Scientist: The target is bacterial allose-6-phosphate isomerase, or ribose-5-phosphate isomerase B: MLREKIFVASDHAGFELKEKITLFLQDQKISYEDLGPFDASRCDYPDFAHSLSSKINEKTFGILICGSGIGMSIAANRHKNIRCALCNEPLSAKLSREHNDANVLALGSRLIGVDMAFEIIVNFINTSFSGGRHCQRINKIEEVI

The starting minibinder is: MSPFERNAEEWLQGRRPGPKTPAERREAARRFLAYVRRMVRQGRLPREEALRLAREAVRLLLQ

Here is the predicted structure of the unmutated complex.
Amino acid sequence: MLREKIFVASDHAGFELKEKITLFLQDQKISYEDLGPFDASRCDYPDFAHSLSSKINEKTFGILICGSGIGMSIAANRHKNIRCALCNEPLSAKLSREHNDANVLALGSRLIGVDMAFEIIVNFINTSFSGGRHCQRINKIEEVI
Amino acid sequence: MSPFERNAEEWLQGRRPGPKTPAERREAARRFLAYVRRMVRQGRLPREEALRLAREAVRLLLQ
């Protein structure tokens, strides 16, 4: 893994997939920290997106799971220096790293199966940012007028 | 204390994203006991940590 730790959080719709993901990370001996929730009761996805986003830096990745992943990506991307990629298949995870220096992965538990989620995660955490011309483009994301 | 124990305890107590009302925290505590038992069976949570978390969940149920 290219970074030191993965933070993981979900809402209620993503809870069961999050539990399978944390077990997968443990089995792969990948360092992670589960930010919750710790049951499947209805909860508000922005609370968990905000909590996770506050922990992201150059040494960490984040994984956010909800029903479609869309809400998690919207909420996480409200934070300065967060680049959250919603991925439904592994190529977009790879490209989000290579071209966009994505630091948070969003997943939709209702849209993908568990094996697909694992393949997306592996491509996300093991792909390097390409740098070069992409650096200036990424910097423009923070230029909000 | 492990990051898991810290995060789970704060969640149970409603000090981070987590159950908001006392009634919600009691219901979450009930479900959390089963969750901790499952984590121990899976070898994902040390017994002493599980006991501390279980005590906190029981405390919430008794309030």
């Amino acid at each position: 893994m290219l970074r030191e730790k993965i933070f993981v959080a979900s809402d209620h719709a993503g809870f069961e997939l999050k539990e399978k993901i944390t077990l997968f990370l443990q089995d792969q001996k990948i360092s992670y920290e589960d930010l919750g929730p710790f049951d499947a009761s209805r909860c508000d996805y922005p609370d968990f997106a905000h909590s996770l986003s506050s922990k992201i830096n150059e040494k960490t990745f984040g994984i956010l799971i909800c029903g479609s992943g869309i809400g998690m990506s919207i909420a996480a991307n409200r934070h300065k220096n967060i680049r959250c990629a919603l991925c439904n298949e592994p190529l977009s995870a790879k490209l989000s790293r290579e071209h966009n220096d994505a630091n948070v992965l969003a997943l939709g538990s209702r849209l993908i199966g568990v094996d697909m989620a694992f393949e997306i995660i592996v491509n996300f955490i093991n792909t390097s940012f390409s740098g070069g011309r992409h650096c200036q483009r990424i910097n423009k994301i923070e230029e909000v007028i | 204390m492990s990051p898991f124990e810290r995060n789970a305890e704060e969640w149970l107590q409603g000090r981070r994203p987590g159950p908001k009302t006392p009634a919600e925290r009691r219901e979450a505590a009930r479900r959390f006991l089963a969750y901790v038992r499952r984590m121990v069976r899976q070898g994902r949570l040390p017994r002493e940590e599980a006991l501390r978390l279980a005590r906190e969940a029981v405390r919430l149920l008794l309030q």

All structures and effects on binding here are computed predictions, not measurements.

How does predicted affinity change with the binder edits W11→F and R16→Y?

Colleague: It falls sharply. W11, in helix 1, packs against target F38 and D39, while loop residue R16 sits near the like-charged target K55. The variant has no reliable pose, so I can only infer that shrinking the ring may cost more than relieving repulsion gains.

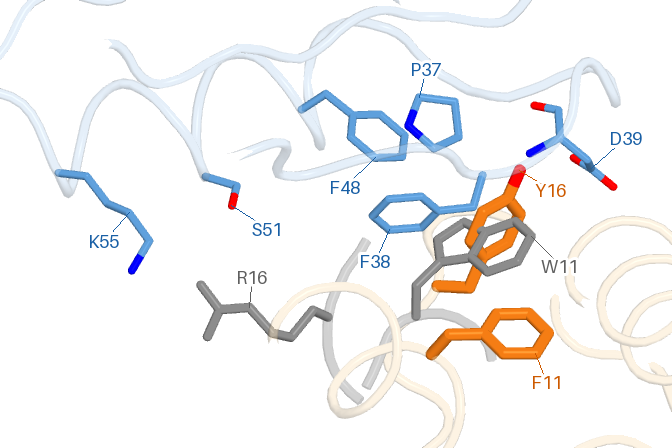
W11→F and R16→Y on the earlier pose, with old side chains gray, new ones orange, and target residues, including F38, D39 and K55, blue. Each close-up shows one of several predicted models, with close polar atoms joined by dashes; the description keeps to bonds found in a majority of the models.

Scientist: Do P3→S and N7→V leave binding unchanged?

Colleague: No, predicted binding drops steeply. In helix 1, P3 touches target E33, while N7 hydrogen-bonds to target E33 and the D34 backbone and meets F38. Valine's side chain cannot make those bonds, a plausible cause, though neither edit is isolated here.

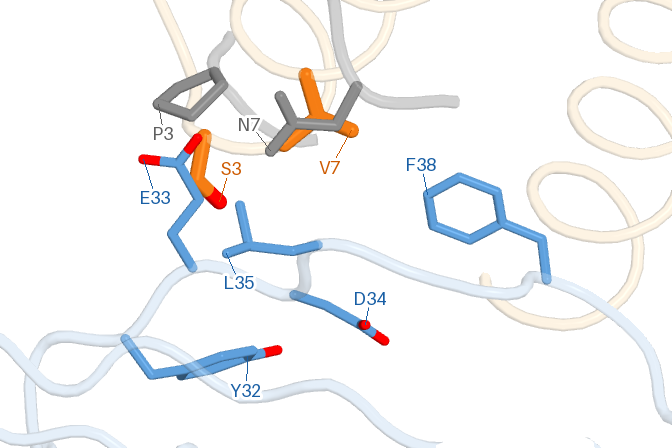
P3→S and N7→V beside target E33, D34 and F38.

Scientist: Should I welcome A8→V with Q13→H, or worry?

Colleague: Worry: binding is predicted to worsen greatly. Both lie in helix 1, where A8 rests against target F38 and Q13 has no lasting target contact. Branched valine may crowd that ring.

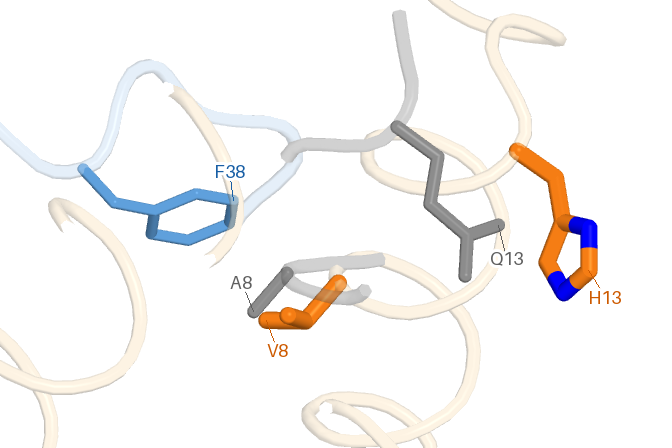
A8→V and Q13→H with target F38.

Scientist: Estimate what A8→V does alone.

Colleague: It likely impairs binding severely, leaving no dependable pose. Valine is enough to do the damage, suggesting room for little beyond alanine's methyl beside target F38.

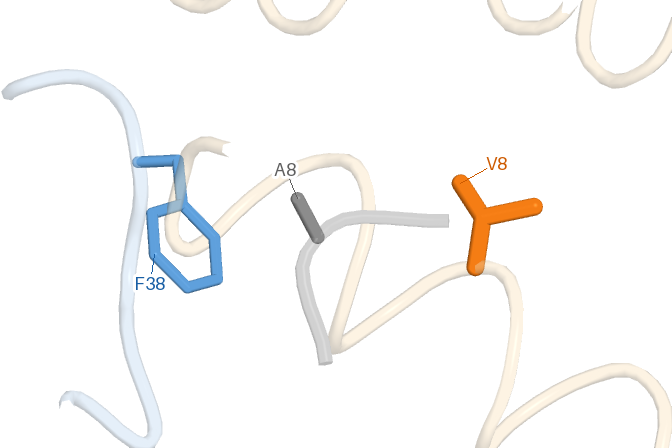
A8→V on the earlier pose, beside target F38.

Scientist: Does F32→I with R44→N weaken or strengthen association?

Colleague: It weakens it markedly in the prediction. F32, in helix 2, lies against target F38; loop residue R44 hydrogen-bonds to target T22 and touches L23. Losing either the aromatic face or arginine's reach could be responsible.

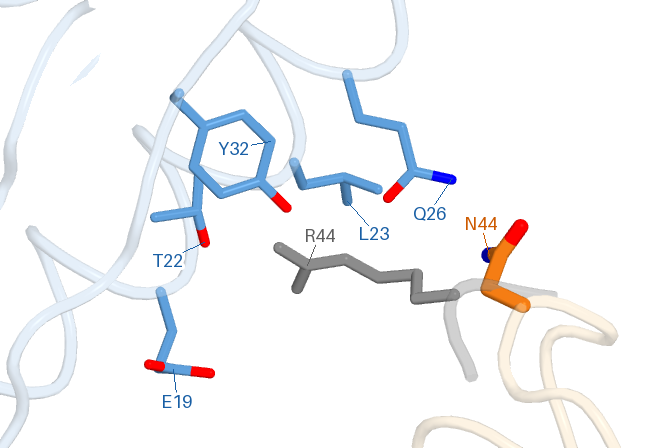
R44→N on the earlier pose, near target T22 and L23.

Scientist: Describe the effect of P17→R with Y35→F.

Colleague: Predicted affinity plunges. The binder's loop P17 nestles against target D47, F48 and S51. Y35, in helix 2, contacts target F15, E19 and F38, hydrogen-bonding to E19. Phenylalanine lacks the hydroxyl for that bond, and arginine lacks proline's rigidity; either might matter.

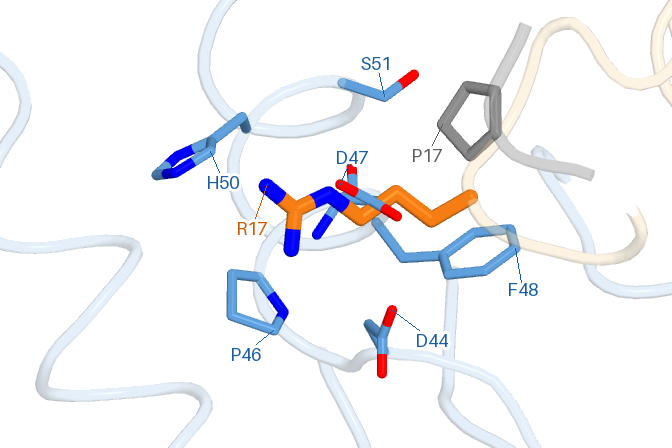
P17→R on the earlier pose, near target D47, F48 and S51.

Scientist: Is binding the same after Q63→G?

Colleague: No, it is predicted to be far weaker. This last binder residue has no stable target contact, so the contacts don't explain the result.

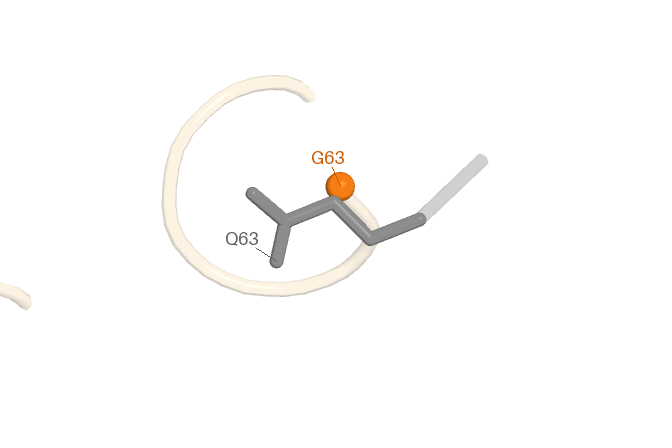
Q63→G on the earlier pose, with no target residue close enough to draw.

Scientist: Is F32→L cause for hope or concern?

Colleague: Concern, as expected binding is much worse. Leucine remains hydrophobic, yet the variant has no convincing pose. Binder F32 probably needs its flat aromatic ring to fit against target F38.

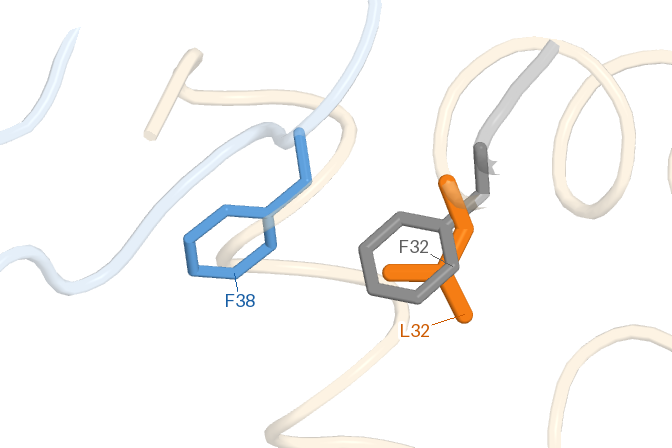
F32→L on the earlier pose, beside target F38.

Scientist: What is your estimate for W11→Q with R47→A?

Colleague: Binding is likely much impaired. Binder R47, in helix 3, makes no regular target contact, so I suspect W11: polar glutamine would poorly replace its broad ring against target F38 and D39.

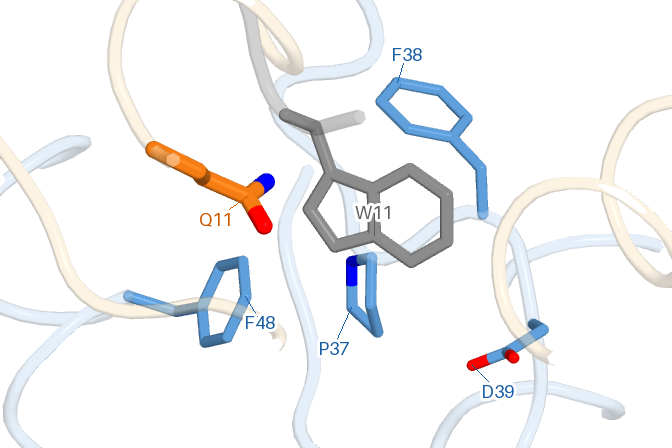
W11→Q on the earlier pose, near target F38 and D39.

Scientist: Do W11→L and A28→K tighten or loosen association?

Colleague: They loosen the modelled association greatly. Leucine offers target F38 less surface than tryptophan. A28, in helix 2, only grazes target D39; lysine could in principle pair with that acid, but no trustworthy pose supports this.

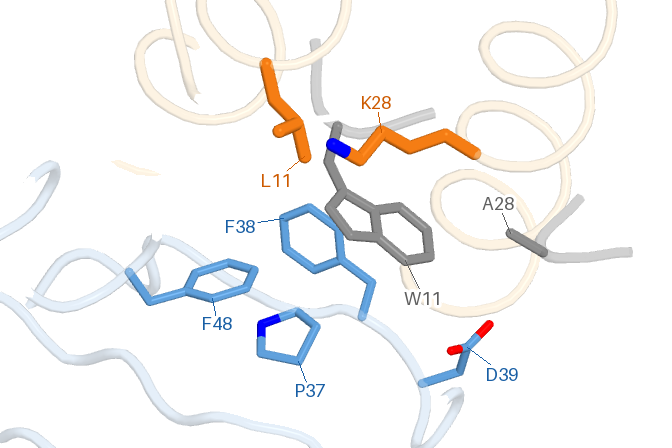
W11→L and A28→K near target F38 and D39.

Scientist: What happens to predicted affinity with P3→R and F4→Y?

Colleague: It falls a long way. These helix 1 residues originally touch target E33 and F38, respectively. Arginine might seem to suit the acid, but its bulk, or tyrosine's added hydroxyl, may disturb the fit.

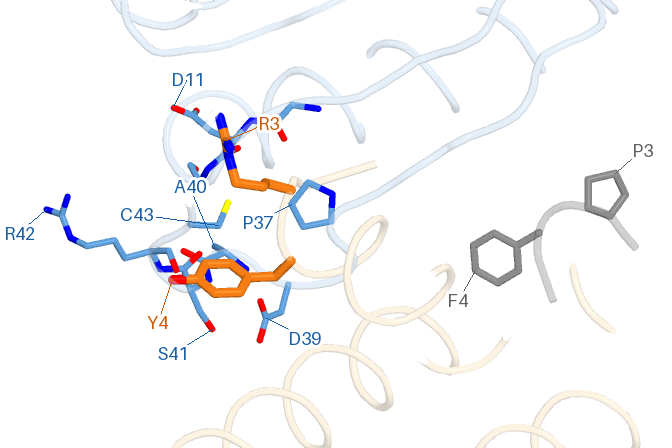
P3→R and F4→Y on the earlier pose, with target residues including P37, D39 and S41.

Scientist: Does binding hold steady with P17→K and R31→E?

Colleague: No, computed binding drops heavily. R31, in helix 2, leans on target D39 and hydrogen-bonds to S41, so glutamate could be repelled by that aspartate. Losing proline's packing against target F48 may also contribute.

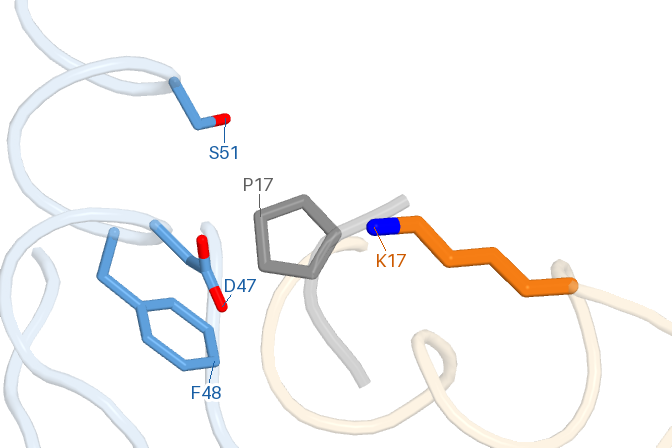
P17→K on the earlier pose, near target D47, F48 and S51.

Scientist: Should F32→D with R44→Y worry or encourage me?

Colleague: Worry you: binding is predicted to suffer badly. Aspartate puts a charge where a ring meets target F38, which is probably costly. Tyrosine may also fail to reproduce arginine's hydrogen bond to target T22.

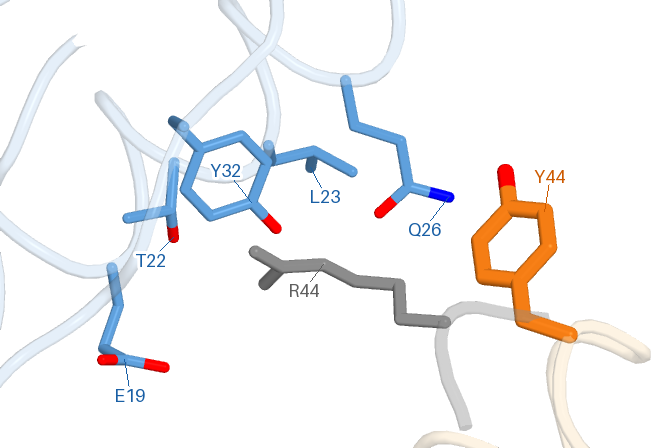
R44→Y on the earlier pose, near target T22 and L23.

Scientist: Estimate what P3→S does alone.

Colleague: It likely improves binding, and this variant replaces the starting sequence as the working design. Serine touches target E33 just as proline does, so the contacts don't explain the gain. It does point to N7→V as the likely problem in the earlier pair.

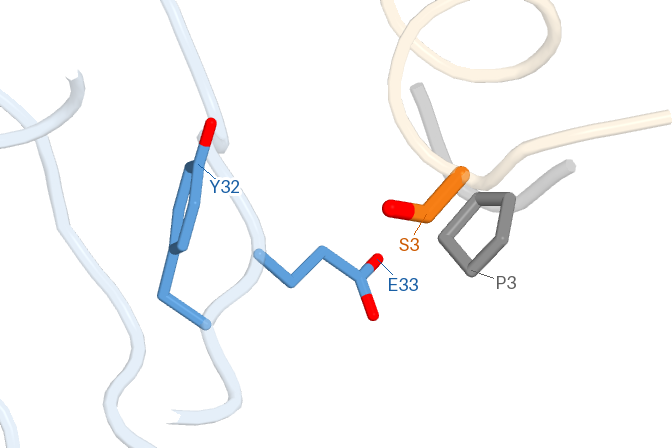
P3→S beside target Y32 and E33.

Scientist: On this working design, does A8→V weaken or strengthen association?

Colleague: It is predicted to weaken it drastically, with no credible pose. Serine at binder position 3 apparently makes no extra room beside target F38.

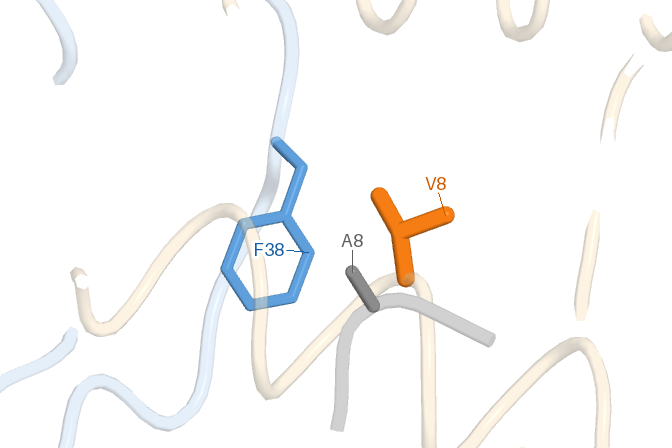
A8→V on the earlier pose, next to target F38.

Scientist: How does affinity respond to A8→V with G18→L?

Colleague: Predicted affinity falls steeply. The binder's loop G18 only brushes target F48. Leucine could offer that ring more surface, but the pair fares poorly, as valine does alone.

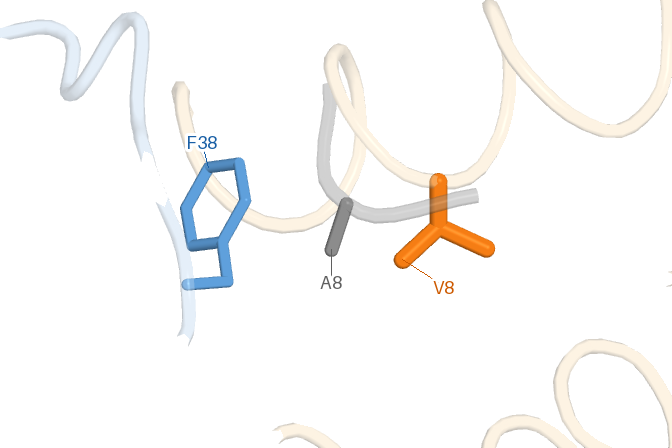
A8→V from this pair on the earlier pose, with target F38.

Scientist: Do E9→Q and M39→K leave binding unchanged?

Colleague: No, predicted binding goes up, and both join the working design. Position 9, in helix 1, has no persistent target contact either way. Neither does M39 in helix 2, but lysine there forms a salt bridge with target E19, while binder R44 loses its own bridge to that acid. The new pairing may be more favorable, though neither edit is tried alone.

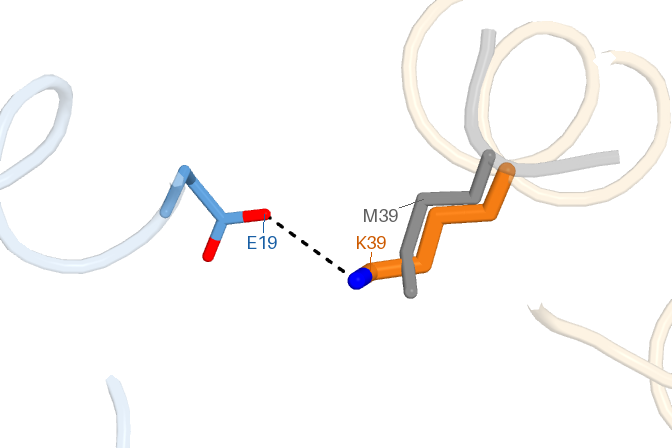
M39→K beside target E19.

Scientist: Should I be hopeful or wary about adding A8→V now?

Colleague: Wary: predicted binding is far worse. This time valine does sit against target F38, but binder Y35 loses its contact with that ring. That fits the idea that extra bulk disrupts a snug cluster.

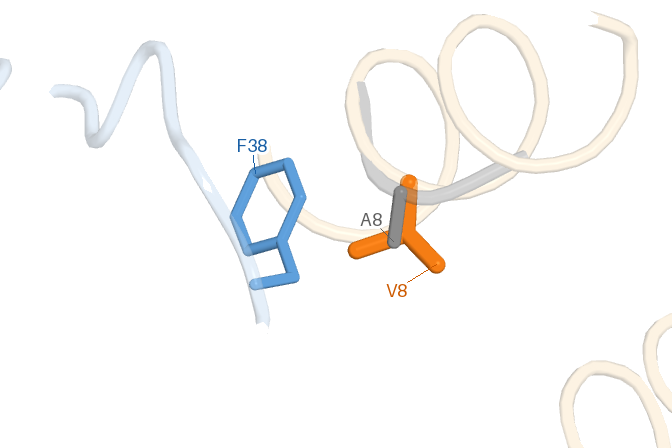
A8→V beside target F38.

Scientist: Does L61→Y strengthen or weaken association?

Colleague: It weakens it greatly in the prediction. Neither residue at this helix 3 position steadily contacts the target, yet binder A8 loses contact with target F38, and binder W11 with target D39. The larger ring may shift how the binder's helices pack.

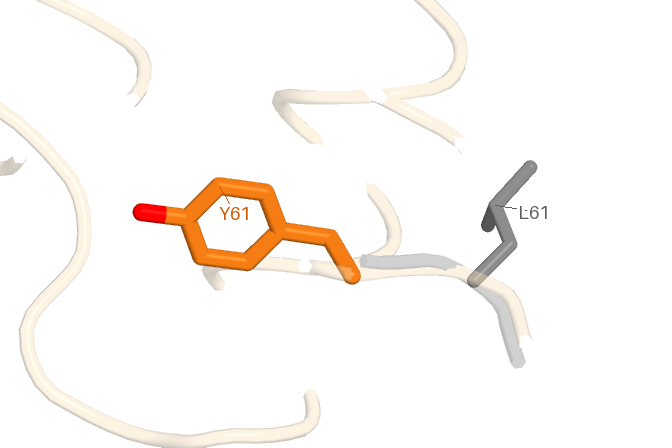
L61→Y with the old binder laid onto the new pose and no target residue close enough to draw.

Scientist: Which design is best overall?

Colleague: The working design with P3→S, E9→Q and M39→K. Its predicted binding is far better than the starting design's, and its interface is modelled with confidence: MSSFERNAQEWLQGRRPGPKTPAERREAARRFLAYVRRKVRQGRLPREEALRLAREAVRLLLQ

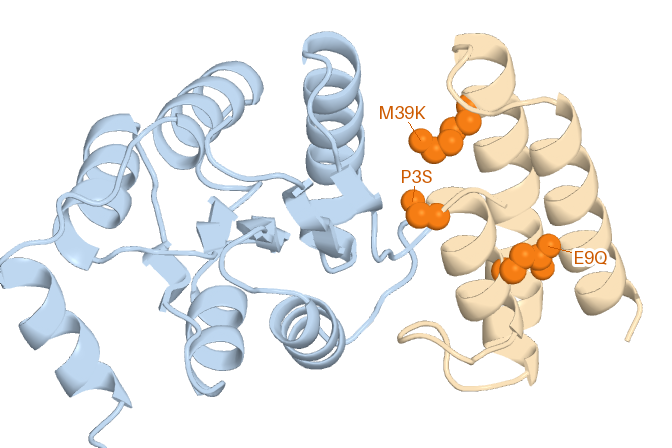
The final complex, with the target pale blue, the binder pale orange, and P3→S, E9→Q and M39→K as orange spheres.

Scientist: What does this target want from a binder?

Colleague: The predictions favor surrounding target F38 with the binder's aromatic F4, W11, F32 and Y35, plus a small A8. Single edits support alanine at 8 and phenylalanine at 32; the other rings rest on contacts and paired edits.

Around that core, they favor polar partners for the target's acids: binder S3, R6 and N7 at target E33, binder R31 at target D39, and binder Y35 and K39 at target E19. In the binder's loops, P17 fits against target D47 and F48, and the long R44 hydrogen-bonds to target T22, Q26 and Y32.

They argue against valine at binder position 8 and non-aromatic replacements at 32, and, less directly, against shrinking W11, removing N7's amide or putting an acid at 31. They also favor keeping binder L61 and Q63, although neither steadily touches the target.